Mutating an antibody Fv against a DUF3887 protein

The target is a DUF3887 domain-containing protein from Methanolinea sp. SDB: MIAFADPVTDNLMQGFSENNYTLYSRDFSVQMREGLDESVFEENRAMILSKIGPYVSRGDPVVTESGEYLIVRYPGEFVQEKDVEIRVVFRKGDDSHQVYGLWFNSPKLRS

The starting Fv, with its heavy chain (HC) and light chain (LC) each numbered sequentially: VH: EVQLQESGPSLVKPSQTLSLTCSVTGDSITRNYWSWIRKFPGNKLEYMGYINYSGKTDYHPSLKSRISITRDTSKNQYYLQLNSVTTEDTATYYCASDTGDVWGAGTTVTVSS VL: DIVLTQSPATLSVTPGDSVSLSCRASQSVQLFLHWYQQKSHESPRLLIKYANSLESGIPSRFSGSGSGTDFTLSINSVETEDFGMYFCQQDLQLLQTFGGGTKLEIK

Every structure and every effect on binding described here comes from computation, not from experiment.

Problem: LC Leu95, in CDR-L3, rests against target Arg110. What does L95P do?

Solution: Predicted binding is weaker, and no reliable pose emerges. Proline restricts the backbone and may distort the loop. The starting Fv remains the working design.

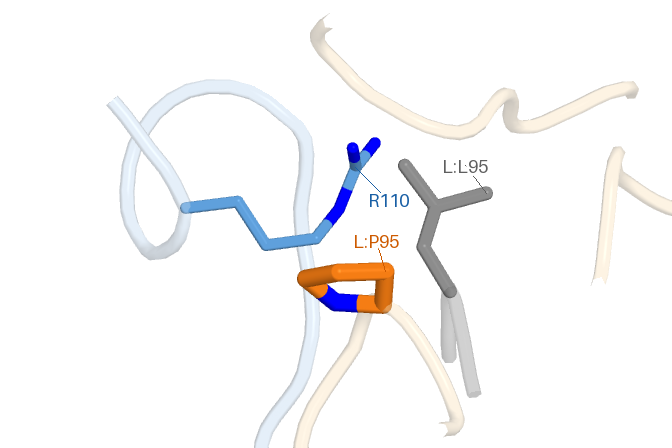
LC L95P beside target Arg110, with the old side chain in gray, the new one in orange and target residues in blue. Throughout, dashed lines are the polar contacts of just the one model drawn; the text follows the consensus of the predictions, so the two can differ.

Problem: HC Thr99, in CDR-H3, lies against target Thr64 and Ser66. LC Asn52, in CDR-L2, has no consistent contact, while LC Leu92, in CDR-L3, meets target Trp103 through packing and a backbone hydrogen bond. How does HC T99S with LC N52H/L92A fare?

Solution: This variant is expected to be a stronger binder and becomes the working design. Ser99 keeps target Ser66, His52 grazes target Gln31, and Ala92 retains Trp103 while adding a backbone hydrogen bond to target Arg87. LC Gln30 and Phe32 gain packing on Trp103 and Arg87 respectively, although the salt bridge from LC Asp91 to Arg87 is among the contacts lost. Smaller side chains may let the loops settle closer, but no single mutation can take the credit.

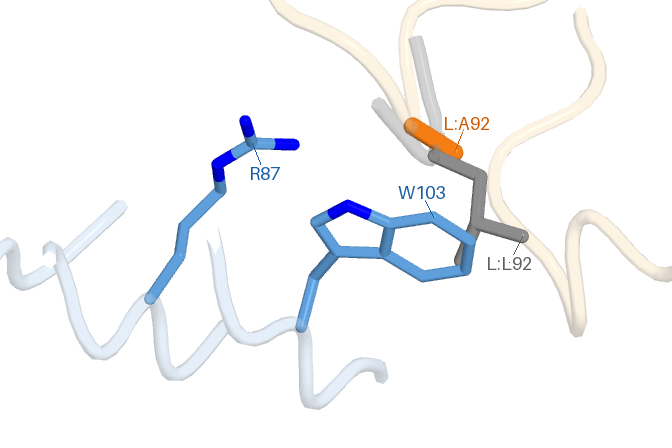
LC L92A with target Arg87 and Trp103.

Problem: HC Tyr53, in CDR-H2, touches target Val62, and LC Tyr50, in CDR-L2, lies against target Tyr69 and Val89. What follows from HC Y53G with LC Y50D?

Solution: The result is a large predicted loss, with no dependable pose. Both aromatic rings disappear and a charge arrives beside a hydrophobic patch, so either mutation could be responsible. Neither is kept.

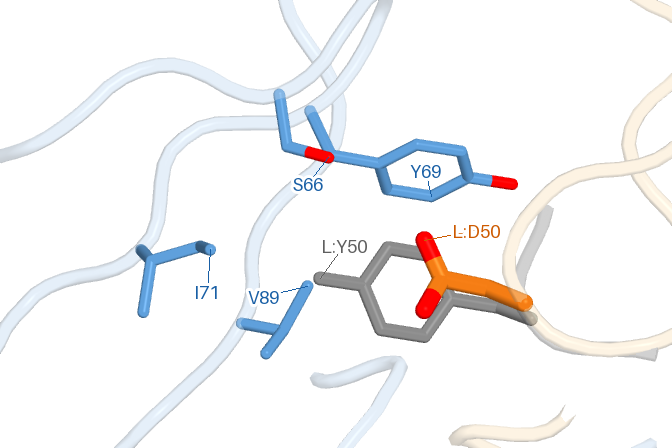
LC Y50D, overlaid on the earlier pose, with target Ser66, Tyr69, Ile71 and Val89.

Problem: HC Asp58, in CDR-H2, makes only glancing contact with target Arg110. What happens with D58S?

Solution: The modelled interaction gets much weaker, the pose becomes uncertain, and Asp58 stays. So light a contact does not explain the size of the effect. Since the pair forms a salt bridge in the starting complex, their charge attraction may still matter.

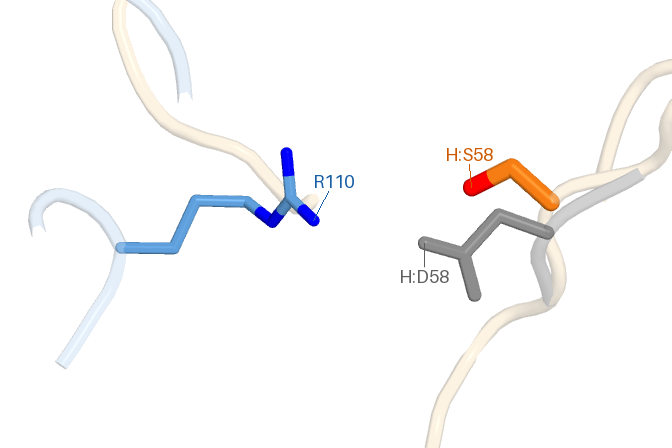
HC D58S near target Arg110, placed in the earlier pose.

Problem: LC Leu31, in CDR-L1, sits against Gln31 on a target helix. How does L31K compare?

Solution: It is expected to be a much weaker binder, without a trustworthy pose, and is set aside. A flexible, charged lysine probably substitutes poorly for leucine's compact nonpolar surface.

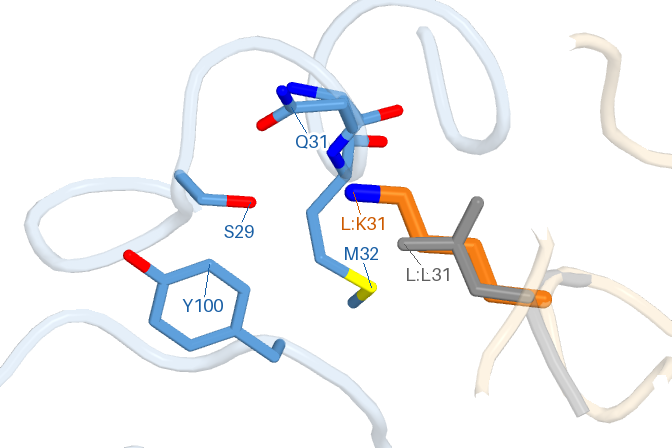
LC L31K superimposed on the earlier pose, near target Ser29, Gln31, Met32 and Tyr100.

Problem: LC Leu94, in CDR-L3, leans on target Asn105. What is the effect of L94N?

Solution: This is a predicted gain, and Asn94 enters the working design. It trades the packing on Asn105 for a hydrogen bond to target Glu85. With target Arg73 and Arg87 also nearby, an amide that both donates and accepts hydrogen bonds seems better suited than a hydrocarbon.

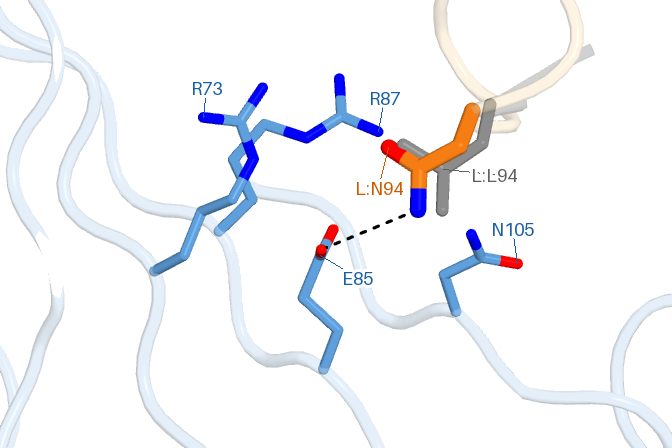
LC L94N among target Arg73, Glu85, Arg87 and Asn105.

Problem: HC Ser99 rests on target Ser66, and LC Ser56, in CDR-L2, just reaches target Glu68. What comes of HC S99A with LC S56R?

Solution: Predicted binding is stronger, and both mutations are carried forward. Arg56 forms a salt bridge with Glu68, while Ala99 only brushes target Glu65. HC Asp101 and LC framework residue Lys49 gain hydrogen bonds to target Ser66, the latter to its backbone, and HC Tyr53 now reaches target Thr64. The new charge pair is a plausible cause, though the smaller residue at HC 99 may also help.

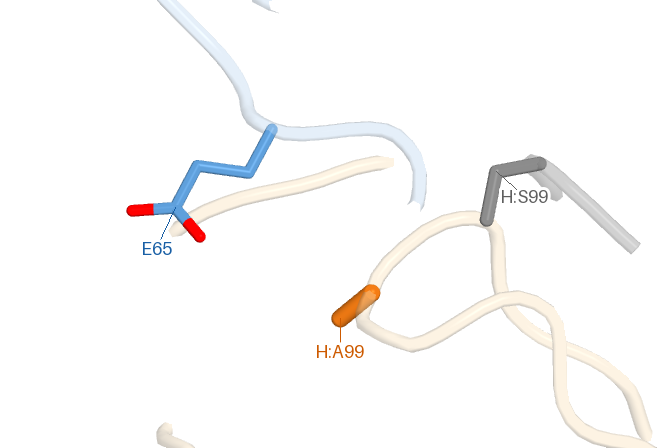
HC S99A near target Glu65, with the previous binder fitted onto the new pose.

Problem: LC Ser53, in CDR-L2, hydrogen-bonds to target Tyr69. In the current working design, LC Asn94 hydrogen-bonds to target Arg73, Glu85 and Arg87. Where does S53D/N94R lead?

Solution: Predicted binding is far weaker, no pose can be assigned with confidence, and the pair is dropped. Arg94 would bring bulk and positive charge close to the target's arginines, while Asp53 might disturb the contact with Tyr69. Their effects cannot be separated.

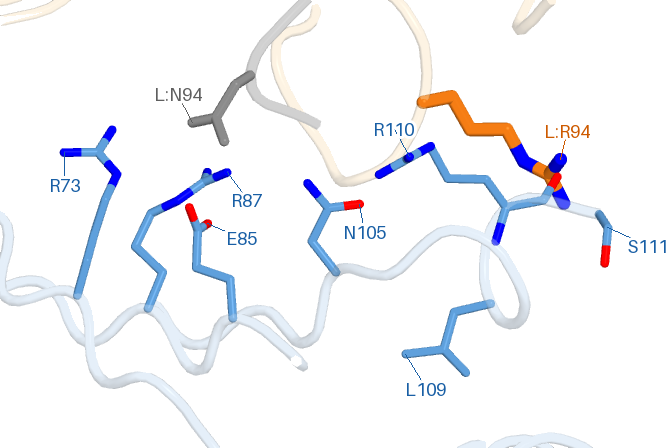
LC N94R set into the earlier pose, with target residues including Arg73, Glu85, Arg87 and Asn105.

Problem: HC Asn32, in CDR-H1, touches target Thr64 and hydrogen-bonds to the backbone of Glu65. LC Phe32, in CDR-L1, covers target Arg87, Val89, Gly101, Leu102 and Trp103. What about HC N32R with LC F32E?

Solution: The modelled interaction gets much weaker, so the working design stands. The pose shifts, Arg32 scarcely reaches Thr64, and the hydrogen bonds from HC Asp101 and LC Lys49 to target Ser66 and its backbone, respectively, are lost. Glu32 keeps Trp103 and forms a salt bridge with Arg87, but that apparently cannot repay the lost packing and hydrogen bonds.

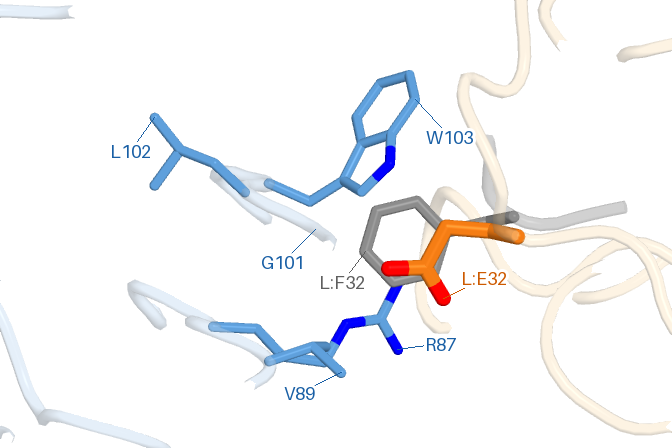
LC F32E against target Arg87, Val89, Gly101, Leu102 and Trp103.

Problem: HC Tyr53 lies on target Val62 and Thr64, HC Asp101 in CDR-H3 hydrogen-bonds to target Ser66, and LC Asn94 bonds to target Arg73, Glu85 and Arg87. How does HC Y53F/D101S with LC N94S fare?

Solution: It brings a large predicted loss and is not adopted. Phe53 keeps its partners and adds Arg73, which also gains a salt bridge from HC Asp98. However, Ser101 only skims target Ser66 and Gly67, and Ser94 hardly reaches target Asn105. The serines are the likelier cause, as both give up hydrogen bonds.

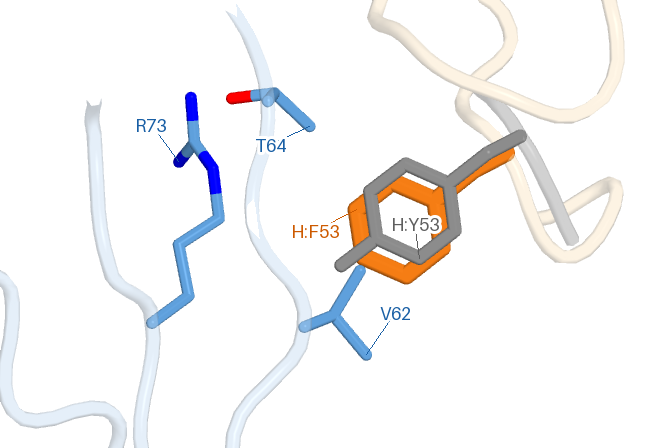
HC Y53F with target Val62, Thr64 and Arg73.

Problem: HC Asp98, in CDR-H3, shares a backbone-to-backbone hydrogen bond with target Gly67. LC Leu31 contacts target Gln31 and Met32, and LC His52 also touches Gln31. What does HC D98E with LC L31I/H52F do?

Solution: This variant is expected to be a far weaker binder and is discarded. Glu98 exchanges Gly67 for a hydrogen bond to target Thr64, packing on Ile71 and a salt bridge with Arg73. Ile31 leaves the helix for target Tyr100, while Phe52 stays on Gln31. LC Lys49 loses its bond to the target Ser66 backbone. The new contacts may come at the cost of a better overall fit.

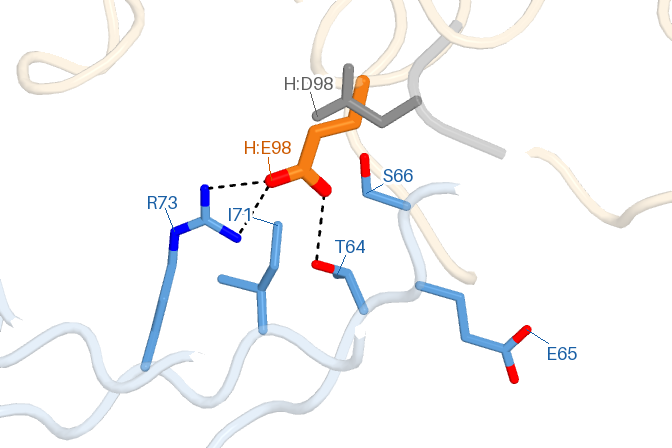
HC D98E among target Thr64, Glu65, Ser66, Ile71 and Arg73.

Problem: LC Phe32 spans target Arg87, Val89, Gly101, Leu102 and Trp103. How does F32M, on its own, compare?

Solution: Predicted binding is much weaker, and Phe32 is retained. Methionine holds only Gly101 and Leu102, and the LC Lys49 bond to the target Ser66 backbone goes. Hydrophobicity alone seems insufficient where a broad, flat ring can cover neighbouring strands.

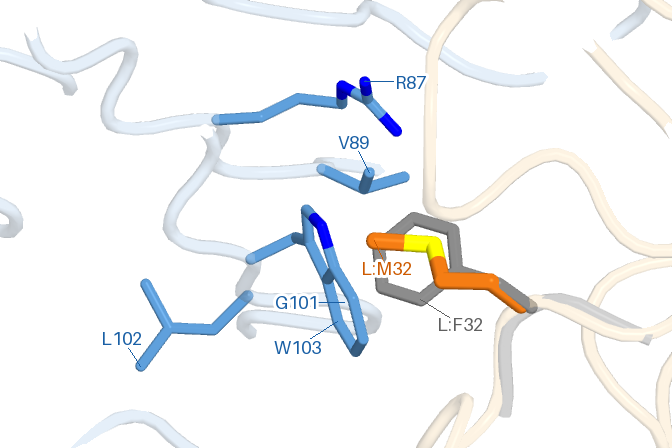
LC F32M with target Arg87, Val89, Gly101, Leu102 and Trp103.

Problem: HC Tyr33, in CDR-H1, lies against target Arg73. What happens with Y33K?

Solution: The outcome is a large predicted loss, so Tyr33 stays. Lysine finds no lasting contact, HC Asn32 loses target Thr64 and Glu65, and HC Tyr53 loses Thr64. An aromatic ring can pack favorably against arginine, whereas lysine is probably repelled.

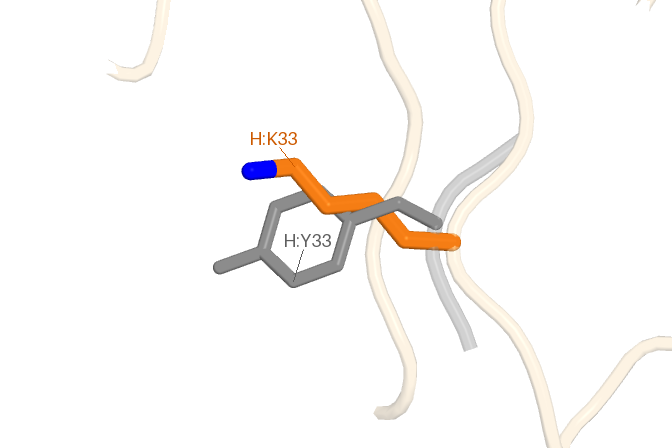
HC Y33K, with the previous binder fitted onto the new pose and no target residue near enough to draw.

Problem: HC Asp98 meets target Gly67 backbone to backbone. What is the effect of D98Y?

Solution: The modelled interaction gets far weaker, and the mutation is left behind. Tyr98 loses that bond and only grazes target Arg73 and Arg87. HC Ala99 gains packing on target Ser66, but LC Lys49 loses both its packing there and its bond to the backbone. Since Glu98 also loses Gly67, a longer side chain may shift the loop even when the original contact uses only backbone.

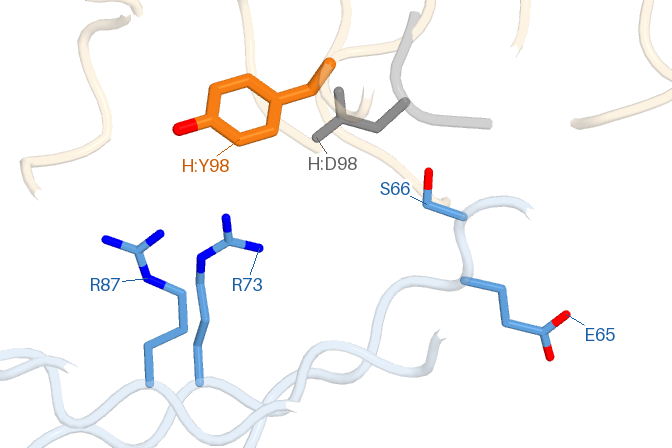
HC D98Y near target Glu65, Ser66, Arg73 and Arg87.

Problem: LC Leu31 rests on target Gln31 and Met32. What follows from L31F?

Solution: It is expected to be a much weaker binder, and Leu31 remains. Phe31 keeps both partners and adds target Gly35, while HC Asp98 gains a salt bridge to target Arg73 and LC Ala92 a backbone bond to target Asn105. Yet HC Asn32, HC Tyr53 and LC Lys49 lose contacts along target Thr64 to Ser66. The larger ring may nudge the Fv away from that stretch.

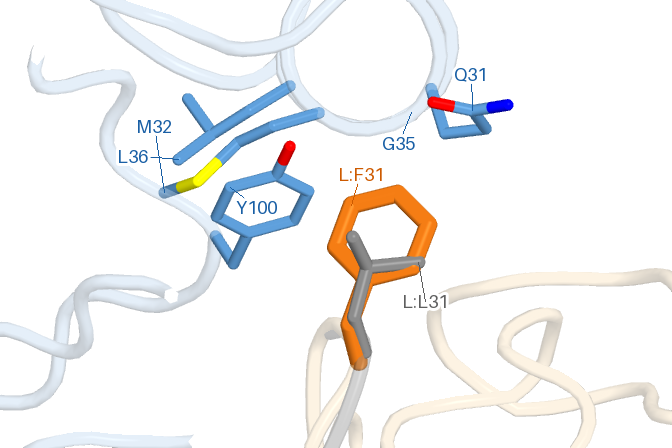
LC L31F with target Gln31, Met32, Gly35, Leu36 and Tyr100.

Problem: LC Phe32 packs across the target's sheet from Arg87 to Trp103, and LC Asn94 bonds to target Arg73, Glu85 and Arg87. What comes of F32V/N94K?

Solution: Predicted binding is far weaker, and neither mutation is kept. Val32 only brushes target Gly101, and Lys94 has no stable partner. In the shifted pose, HC Tyr33 and Tyr53 hydrogen-bond to Glu85 and HC Lys56 pairs with target Asp83, but these contacts apparently cannot replace what the LC gives up.

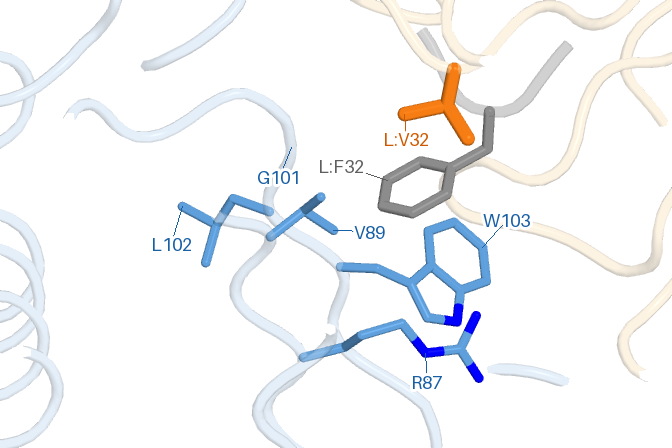
LC F32V with target Arg87, Val89, Gly101, Leu102 and Trp103.

The best design overall carries HC T99A and LC N52H/S56R/L92A/L94N. Its modelled interface is confident, and it is expected to be a much stronger binder than the starting Fv.

Its sequence is: VH: EVQLQESGPSLVKPSQTLSLTCSVTGDSITRNYWSWIRKFPGNKLEYMGYINYSGKTDYHPSLKSRISITRDTSKNQYYLQLNSVTTEDTATYYCASDAGDVWGAGTTVTVSS VL: DIVLTQSPATLSVTPGDSVSLSCRASQSVQLFLHWYQQKSHESPRLLIKYAHSLERGIPSRFSGSGSGTDFTLSINSVETEDFGMYFCQQDAQNLQTFGGGTKLEIK

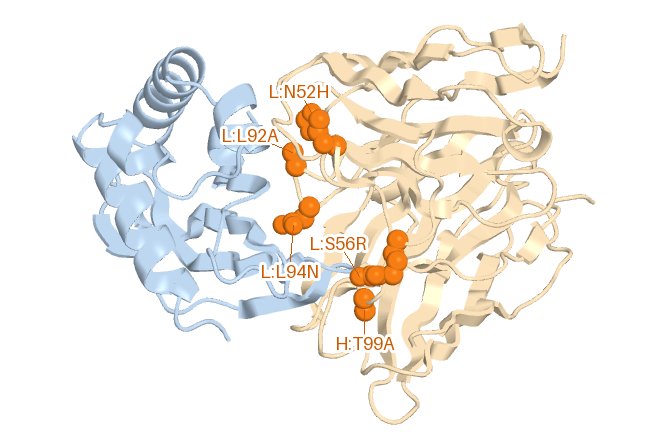
The whole complex, with the target in pale blue, the binder in pale orange and side chains that differ from the start as orange spheres.

What does this target want from a binder? The predictions favor aromatic rings on its sheet: LC Phe32 over target Arg87, Val89 and Gly101 to Trp103, and HC Tyr33 against target Arg73. LC Tyr50 and HC Tyr53 add packing, though neither is tested alone. Against the target helix at Gln31 and Met32, they favor leucine at LC 31 over a charged or bulkier residue.

The polar sites appear to need matching partners: asparagine at LC 94 among target Arg73, Glu85 and Arg87, an acid at HC 58 near target Arg110, and probably arginine at LC 56 facing target Glu68. Alanines at HC 99 and LC 92 belong to favored combinations. The predictions also favor keeping HC Asn32, Asp98 and Asp101 and LC Lys49 engaged along target Thr64 to Gly67. They argue against proline at LC 95, positive charges beside the target's arginines, and local gains that cost established contacts elsewhere.